Mutating an antibody Fv against a Sphingomonas Rap1a domain protein

The target was a Rap1a immunity protein domain-containing protein from Sphingomonas, or possibly one domain of it. Its sequence was: MGAVVLTGGALLDDCRAKGSRRERCEAYVHGVIDATTTLAQSAGGNLLCIPTSATMDQIVGSVAGFIASAPAERHMTASSLSIYALQRAYPCPE

The site spanned helices and loops, mixing hydrophobic side chains with polar and charged ones. The binder was an antibody Fv, which started as: VH: EVQLQQSGPELVKPGASVKVSCKASGYRILFHGLYWVKQSHGKSLEWIGYIHAFIDMISYNQKFKGKATLTVDKSSSTAFMHLNSLTSEDSAVYYCAREKVSRRGGMDYWGQGTSVTVSS VL: DIVLTQSPASLAVSLGQRATISCKASQSDDDDDHNWLNWYQQKPGQPPKLLIYAASYRQSAIPARFSGSGSGTDFTLNIHPVQEEDAATYYCQQDVFSPHTFGGGTKLEIK

A model of the two together, with the target as the first chain:
Amino acid sequence: MGAVVLTGGALLDDCRAKGSRRERCEAYVHGVIDATTTLAQSAGGNLLCIPTSATMDQIVGSVAGFIASAPAERHMTASSLSIYALQRAYPCPE
Amino acid sequence: EVQLQQSGPELVKPGASVKVSCKASGYRILFHGLYWVKQSHGKSLEWIGYIHAFIDMISYNQKFKGKATLTVDKSSSTAFMHLNSLTSEDSAVYYCAREKVSRRGGMDYWGQGTSVTVSS
Amino acid sequence: DIVLTQSPASLAVSLGQRATISCKASQSDDDDDHNWLNWYQQKPGQPPKLLIYAASYRQSAIPARFSGSGSGTDFTLNIHPVQEEDAATYYCQQDVFSPHTFGGGTKLEIK
């Protein structure tokens, strides 16, 4: 069974839009954060260390900004690009 | 301590393939991206590609698409770069380098380099 | 592709003096000009070593005599006071735009 995956370009379009498309972007990114946190913890670590003070606008801004800067990679899955962007924006201490 | 130990020098003929390894220790290879970089003799550095095993992200410099293939074996904590259809232009030192996990980070730990020489 | 042009290509500096190395980018990061360029030192037979990241932050264990500055398209690495072990080639590098690129290098010699 082939997975139904959102591309980074499609996510960027949603994140730049208003209304329900923007809400879709925010929900997607929140879901990616939650799933990543769960999977990283089950693998014995943490990949993202997002402070409780970070707003969804800041979080989405980090994701959208990265995807916008990387047009050659926009065909990659939105989840991979989101995780990459967020790890760089919100790294965990070693 | 963080270390990246690369495989030894390769002397090969044109048309052959080579697989360069990069064994990570002192950190979780799963949680950091890894860069591959080429340095031809007397020249600057060229980015080949990037691989992050956890997020399953692989990105190539378009110049090296089709030439290089990047993989990671999580169980051995070893990354690999496969170079195919070698020519004299592929003779170089190849480095693996760990992504510094920060907003704009660079490559904070480097392997010692693997010399690949392609000669007739 | 972002071209990083380093100058000078080589320089010779007396022990204890200041070495200044320039890196100019063909275009800038529109969102955050200040913190996107890295600097590396490479000695013969060794891999590059990260000195400065995000234009001005020293990597762990890097001596204070190394400092980075700049924003937009113009960046500078300063070494003061220059010591014998600083003889090396220095590279600037960006990892914001794909493909990631390096400058051509600046060779520092000690007089």
């Amino acid at each position: 069974m082939g997975a139904v995956v959102l591309t980074g370009g499609a996510l960027l379009d949603d994140c730049r839009a208003k209304g329900s498309r923007r809400e879709r972007c925010e929900a997607y990114v929140h879901g990616v954060i939650d799933a990543t946190t769960t999977l990283a913890q089950s693998a014995g670590g943490n990949l993202l260390c997002i402070p409780t003070s970070a707003t969804m606008d800041q979080i989405v801004g980090s994701v959208a900004g990265f995807i916008a800067s990387a047009p050659a990679e926009r065909h990659m899955t939105a989840s991979s690009l989101s995780i990459y962007a967020l790890q760089r924006a919100y790294p965990c201490p070693e | 301590e963080v270390q990246l130990q690369q495989s030894g020098p390769e002397l090969v003929k044109p048309g052959a393939s080579v697989k360069v390894s990069c064994k990570a220790s002192g950190y979780r290879i799963l949680f950091h991206g890894l860069y591959w970089v080429k340095q031809s003799h007397g020249k600057s550095l060229e980015w080949i590609g990037y691989i992050h095993a956890f997020i399953d992200m692989i990105s190539y410099n378009q110049k090296f698409k089709g030439k290089a293939t990047l993989t990671v074996d999580k169980s051995s904590s070893t990354a690999f770069m496969h170079l195919n259809s070698l020519t004299s232009e592929d003779s170089a030192v190849y480095y693996c380098a760990r992504e510094k996990v920060s907003r704009r980070g660079g490559m904070d730990y480097w392997g010692q380099g693997t010399s690949v020489t392609v000669s007739s | 592709d972002i071209v990083l042009t380093q100058s000078p290509a080589s320089l010779a500096v007396s022990l204890g003096q200041r070495a200044t190395i320039s890196c100019k980018a063909s275009q800038s990061d529109d969102d955050d000009d200040h913190n996107w360029l890295n600097w590396y030192q490479q000695k013969p037979g060794q891999p590059p070593k990260l000195l400065i990241y995000a234009a001005s932050y020293r990597q762990s264990a890097i001596p204070a005599r190394f400092s980075g500055s700049g924003s937009g398209t113009d960046f500078t690495l300063n070494i003061h006071p220059v010591q014998e072990e600083d003889a090396a080639t220095y590279y600037c590098q960006q990892d914001v735009f794909s493909p990631h690129t390096f400058g051509g290098g600046t060779k520092l010699e000690i007089k």

Binder residues carry VH or VL, and all others belong to the target. Numbering is sequential along each chain. Every structure and binding outcome here was computed, and none was measured. Each variant was made from the best design so far, called the reference.

The first variant was VH H52A + VH E99D + VH V101G + VL F97Y. VH H52 had hydrogen-bonded to Q87, VH E99 formed a salt bridge with R88, VH V101 rested against Q87 and P91, and VL F97 grazed S69. The prediction suggested that these mutations made the binder less potent. No reliable pose emerged. Shortening three contacting side chains may have cost too much, but none could be singled out.

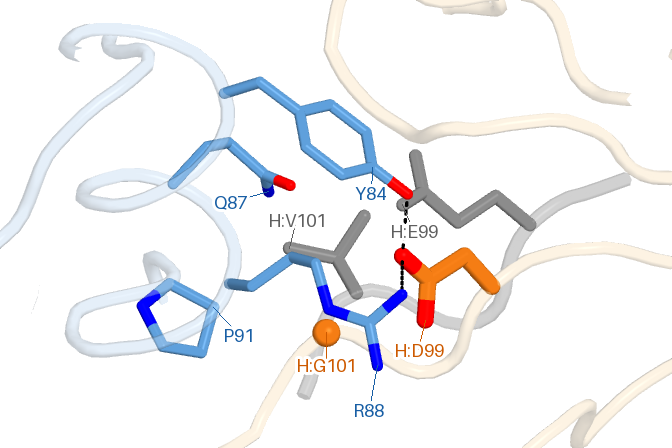
VH V101G and VH E99D with Y84, Q87, R88 and P91, showing old side chains in gray, new ones in orange and target residues in blue. Only one of the repeated predictions is pictured each time, with dashes for its possible hydrogen bonds; the discussion ignores those that don't recur across predictions.

VH R98M replaced an arginine that formed a salt bridge with E94. This variant was predicted to bind worse, and its placement was uncertain. Methionine is long but uncharged, so losing the charge pair was a plausible cause.

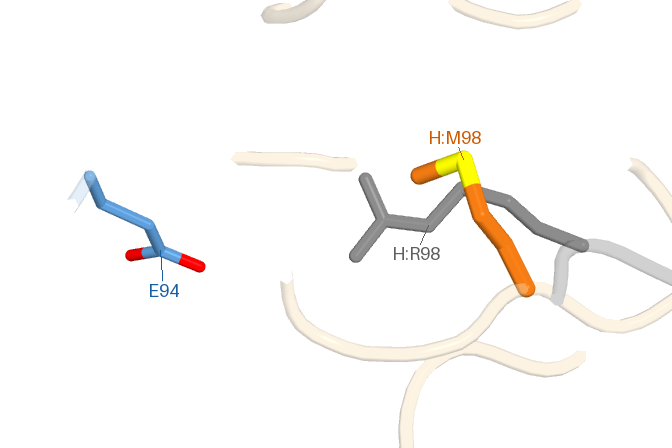
VH R98M beside target E94.

VH I58L + VH S102D changed two peripheral residues, the first brushing M76 and the second R88 and P91. The pair seemed to hurt modelled binding. With no dependable pose and such faint original contacts, the cause remained unclear.

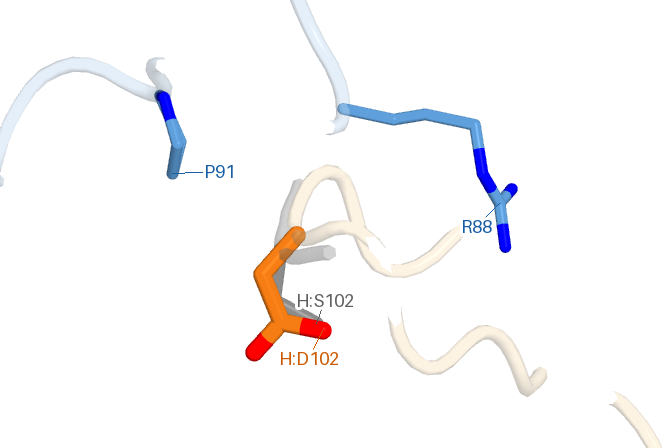
VH S102D with target R88 and P91.

Next came VH H52F + VH V101N + VH R103K + VL F97Y. The histidine had bonded to Q87, the valine lay against Q87 and P91, the arginine shared a backbone hydrogen bond with R88, and the phenylalanine skimmed S69. Predicted binding was stronger, and this variant became the reference.

VH F52 nestled against L47, Y84 and Q87, VH N101 kept the P91 contact, VH K103 only brushed R88 and A89, and VL Y97 settled onto S69. Elsewhere, VH M57 reached F66, while backbone hydrogen bonds involving Q87 and S80 disappeared. A phenyl ring probably suited the hydrophobic surface of L47 and Y84, although the credit belonged to the four mutations together.

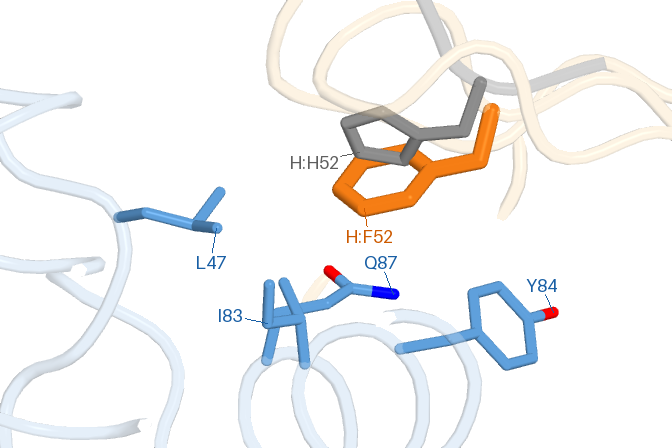
VH H52F among target L47, I83, Y84 and Q87.

VH F54M + VH I55Y + VL D95Y + VL Y97T altered both chains. VH F54 had covered T36, L39, A40, L47 and I83, and VH I55 touched S80 and I83. VL D95 paired with R88, and VL Y97 lay on S69. With these mutations, the modelled complex was far weaker and had no trustworthy pose. Reshaping the hydrophobic contacts and removing a salt bridge could both have contributed.

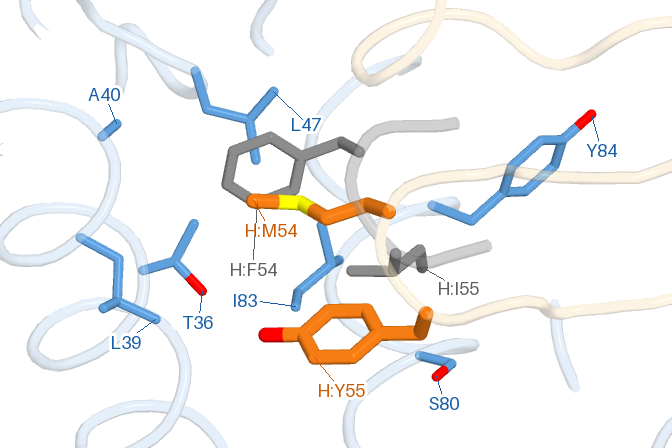
VH F54M and VH I55Y with target T36, L39, A40, L47, S80, I83 and Y84.

VH S102N + VH K103S replaced a serine lightly touching R88 and P91 and a lysine lightly touching R88 and A89. Binding dropped sharply, per the model, and the variant could not be placed with confidence. Those slight contacts did not explain so large a loss, though loop shape or charge may have mattered.

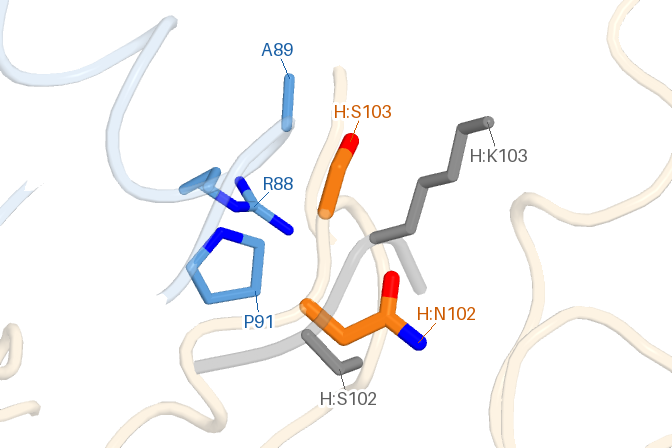
VH K103S and VH S102N laid onto the earlier design's pose, with target R88, A89 and P91.

Another variant combined VH R28I + VH F54Y + VH E99D + VH S102K. VH R28 had hydrogen-bonded to the backbone of A43 and G44, VH F54 covered the patch around L39, VH E99 engaged Y84 and R88, and VH S102 grazed R88 and P91. The computed result pointed to a less potent binder.

VH I28 made only glancing contacts, and VH Y54 kept just T36 and L47. VH D99 retained the R88 salt bridge but lost Y84, while VH S59 let go of E73. These losses apparently outweighed the gains, which included VH K102 against P91.

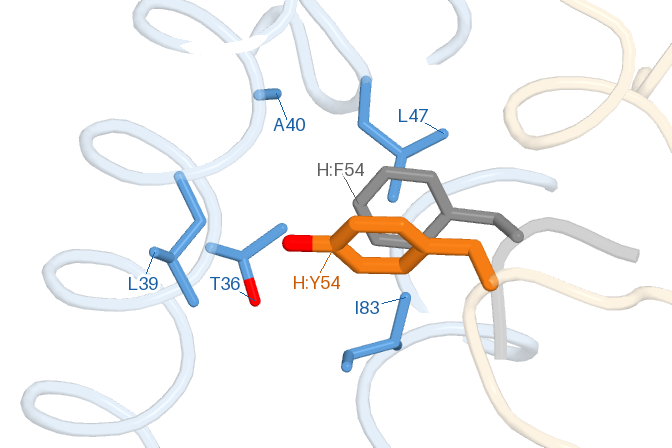
VH F54Y with target T36, L39, A40, L47 and I83.

In VH F31M + VH R98N + VH K103H + VL Y97S, the old residues had respectively rested on G45 and L47, paired with E94, brushed R88 and A89, and leaned on S69. The variant was predicted to bind far worse and gave no reliable pose. Removing two aromatic rings and a salt bridge was a possible reason, but their effects could not be separated.

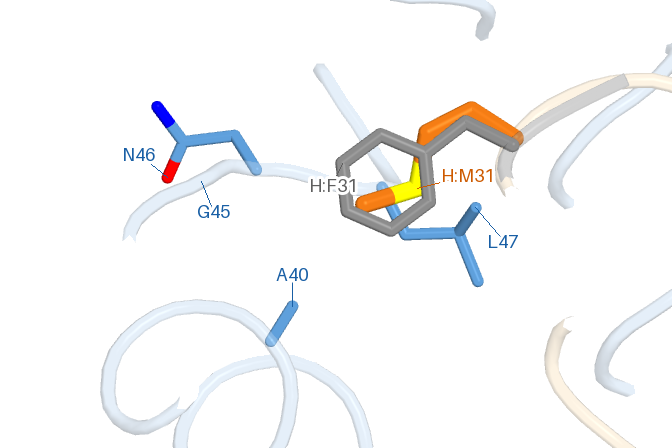
VH F31M near target A40, G45, N46 and L47.

VH M57L + VL D95N changed a methionine touching F66, M76, L81 and Y84 and an aspartate salt-bridged to R88. Computed binding was stronger than that of the reference, and both mutations were carried forward.

VH L57 kept L81 and Y84, and VL N95 made a backbone hydrogen bond with R88. The contacts alone did not explain the gain. Leucine is less flexible than methionine and may have been easier to hold in place, while R88 still had VH E99 as a charge partner.

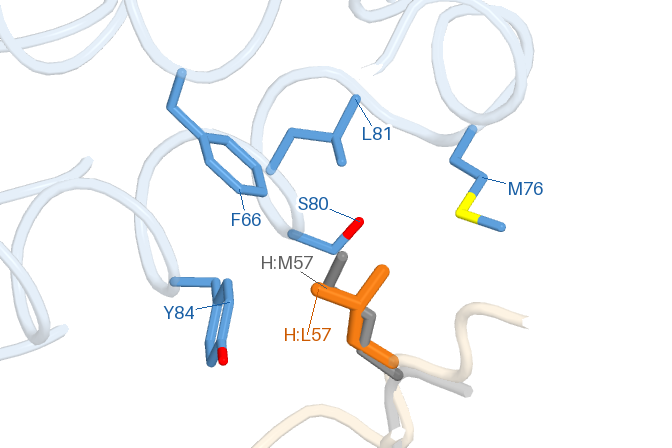
VH M57L with target F66, M76, S80, L81 and Y84.

VH E99D + VH N101L replaced the glutamate holding Y84 and R88 and the asparagine resting on P91. When they were introduced, the predicted complex was weaker. VH D99 kept the salt bridge but lost the Y84 hydrogen bond and the packing against R88. VH L101 touched Q87 instead of P91, and VL N95 lost its bond with R88. Aspartate, one carbon shorter, probably could not serve both Y84 and R88, though it was never tested alone.

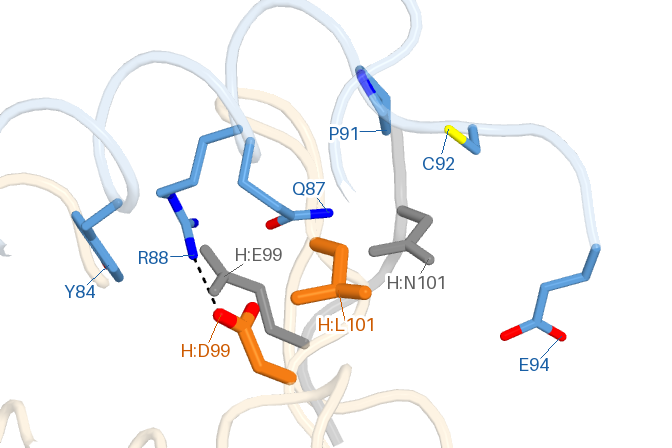
VH E99D and VH N101L with target Y84, Q87, R88 and P91.

VL H100W changed a histidine that had no steady contact with the target. Binding rose greatly, per the model, and this variant became the reference. The tryptophan lay against R88, while VH Y50 gained a hydrogen bond and packing with E73, and VH L57 reached S80. The larger ring likely filled space that histidine could not, offering the kind of aromatic face that arginine favors.

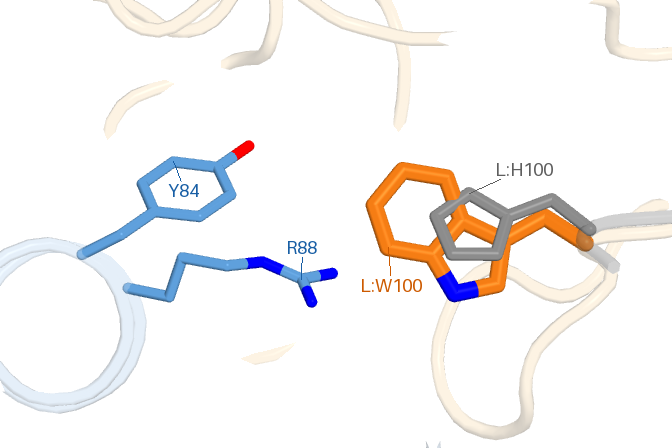
VL H100W with target Y84 and R88.

VH Y50H + VL S98N came next. The tyrosine had hydrogen-bonded to E73 and pressed against E73 and Y84, while the serine touched A70 and shared a backbone hydrogen bond with S69. The pair seemed to hurt predicted binding badly.

VH H50 hydrogen-bonded to Y84 but lost E73, and VH S59 no longer packed against E73 either. VL N98 kept the serine's contacts and added its own bond to E73, which perhaps could not replace the hold from VH.

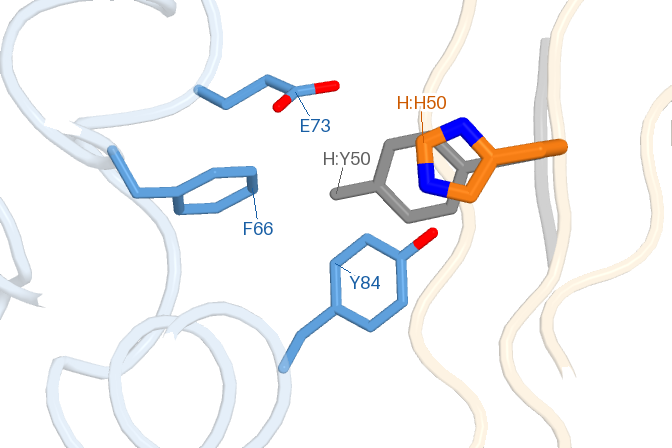
VH Y50H with target F66, E73 and Y84.

VH H32K + VH R104N replaced a histidine that touched and hydrogen-bonded to E94 and an arginine with no stable target contact. Modelled binding was weaker than that of the reference. VH K32 formed a salt bridge with E94, and VH N104 stayed unengaged. Packing was lost between VH Y50 and E73 and between VH Q62 and A72. The new charge pair may not have repaid those losses, or the arginine may have mattered indirectly.

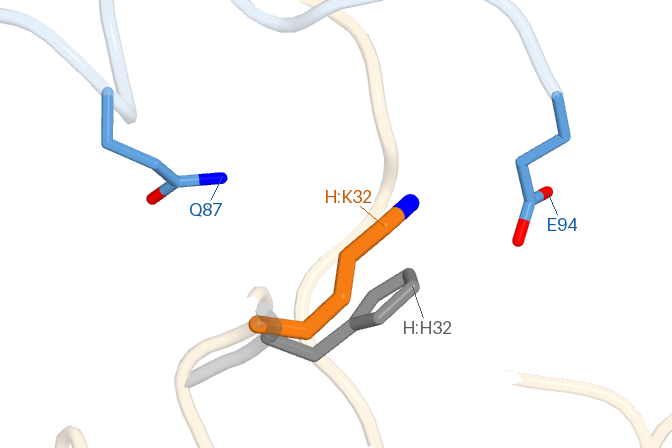
VH H32K with target Q87 and E94.

VH I55L swapped an isoleucine lying against S80 and I83 for its isomer. With this single mutation, the predicted complex was far weaker. Leucine kept both contacts and added Y84, but VH Y50 lost E73 and VH L57 lost S80. Moving the side chain's branch point probably disturbed the fit of neighboring CDR-H2 residues.

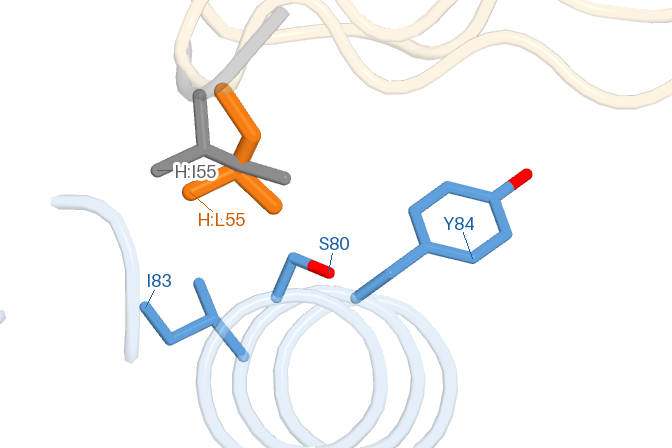
VH I55L with target S80, I83 and Y84.

VL D33L changed a CDR-L1 aspartate with no consistent target contact. Binding held about steady, per the model, and the reference was kept. The leucine did not engage the target either. VH F31 gained a backbone hydrogen bond with Q87, and VH Q62 lost A72. The position was probably too remote to matter much.

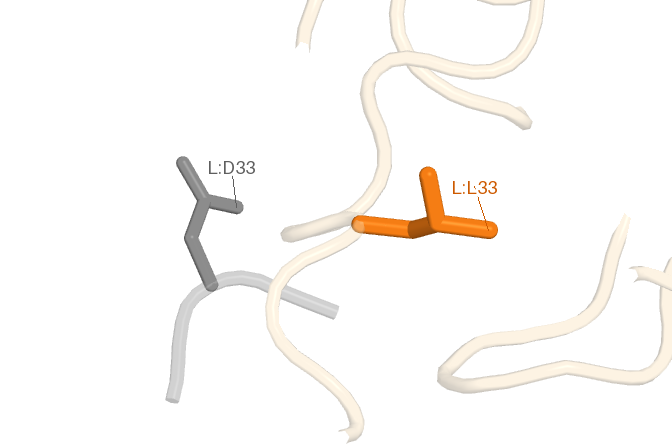
VL D33L, with the old binder laid onto the new pose and no target residue close enough to draw.

The best design was therefore the one reached with VL H100W, predicted to bind far better than the start and modelled with a confident interface. It carried VH H52F + VH M57L + VH V101N + VH R103K + VL D95N + VL F97Y + VL H100W.

Its sequence was: VH: EVQLQQSGPELVKPGASVKVSCKASGYRILFHGLYWVKQSHGKSLEWIGYIFAFIDLISYNQKFKGKATLTVDKSSSTAFMHLNSLTSEDSAVYYCAREKNSKRGGMDYWGQGTSVTVSS VL: DIVLTQSPASLAVSLGQRATISCKASQSDDDDDHNWLNWYQQKPGQPPKLLIYAASYRQSAIPARFSGSGSGTDFTLNIHPVQEEDAATYYCQQNVYSPWTFGGGTKLEIK

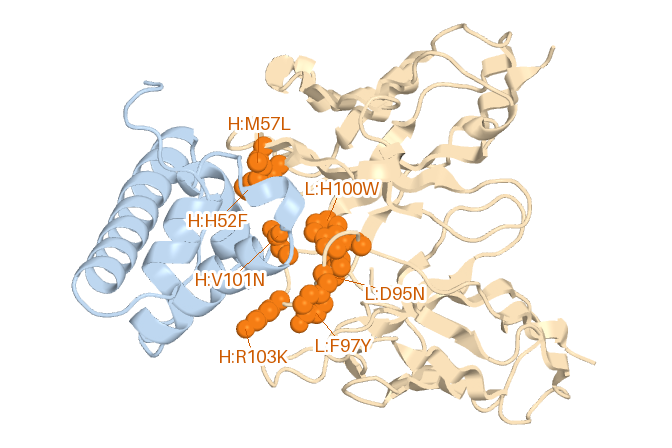
The whole final complex, with the target pale blue, the binder pale orange and side chains that differ from the start as orange spheres.

The predictions favored a closely fitted hydrophobic surface on VH. Phenylalanines at VH 31, 52 and 54 gathered around L47, while VH I55 and VH L57 together covered S80, L81, I83 and Y84. At R88 they favored tryptophan at VL 100, the only gain traced to a single mutation, and a glutamate at VH 99 long enough to reach Y84 too.

Around that core, the favored contacts were largely polar: hydroxyls at VH Y50 and VH S59 for E73, VH H32 for E94, VH N101 for Q87, VH R28 for the backbone of A43 and G44, and backbone bonds between CDR-L3 and S69.

The clearest changes to avoid were leucine at VH 55 and methionine at VH 98, although the VH R98 salt bridge was not among the final contacts. Combined mutations also argued, less directly, against shortening VH E99 or replacing VH Y50, VH F54 or VH S102. Overall, the predictions favored keeping the VH hold on E73 over adding a new contact at its expense.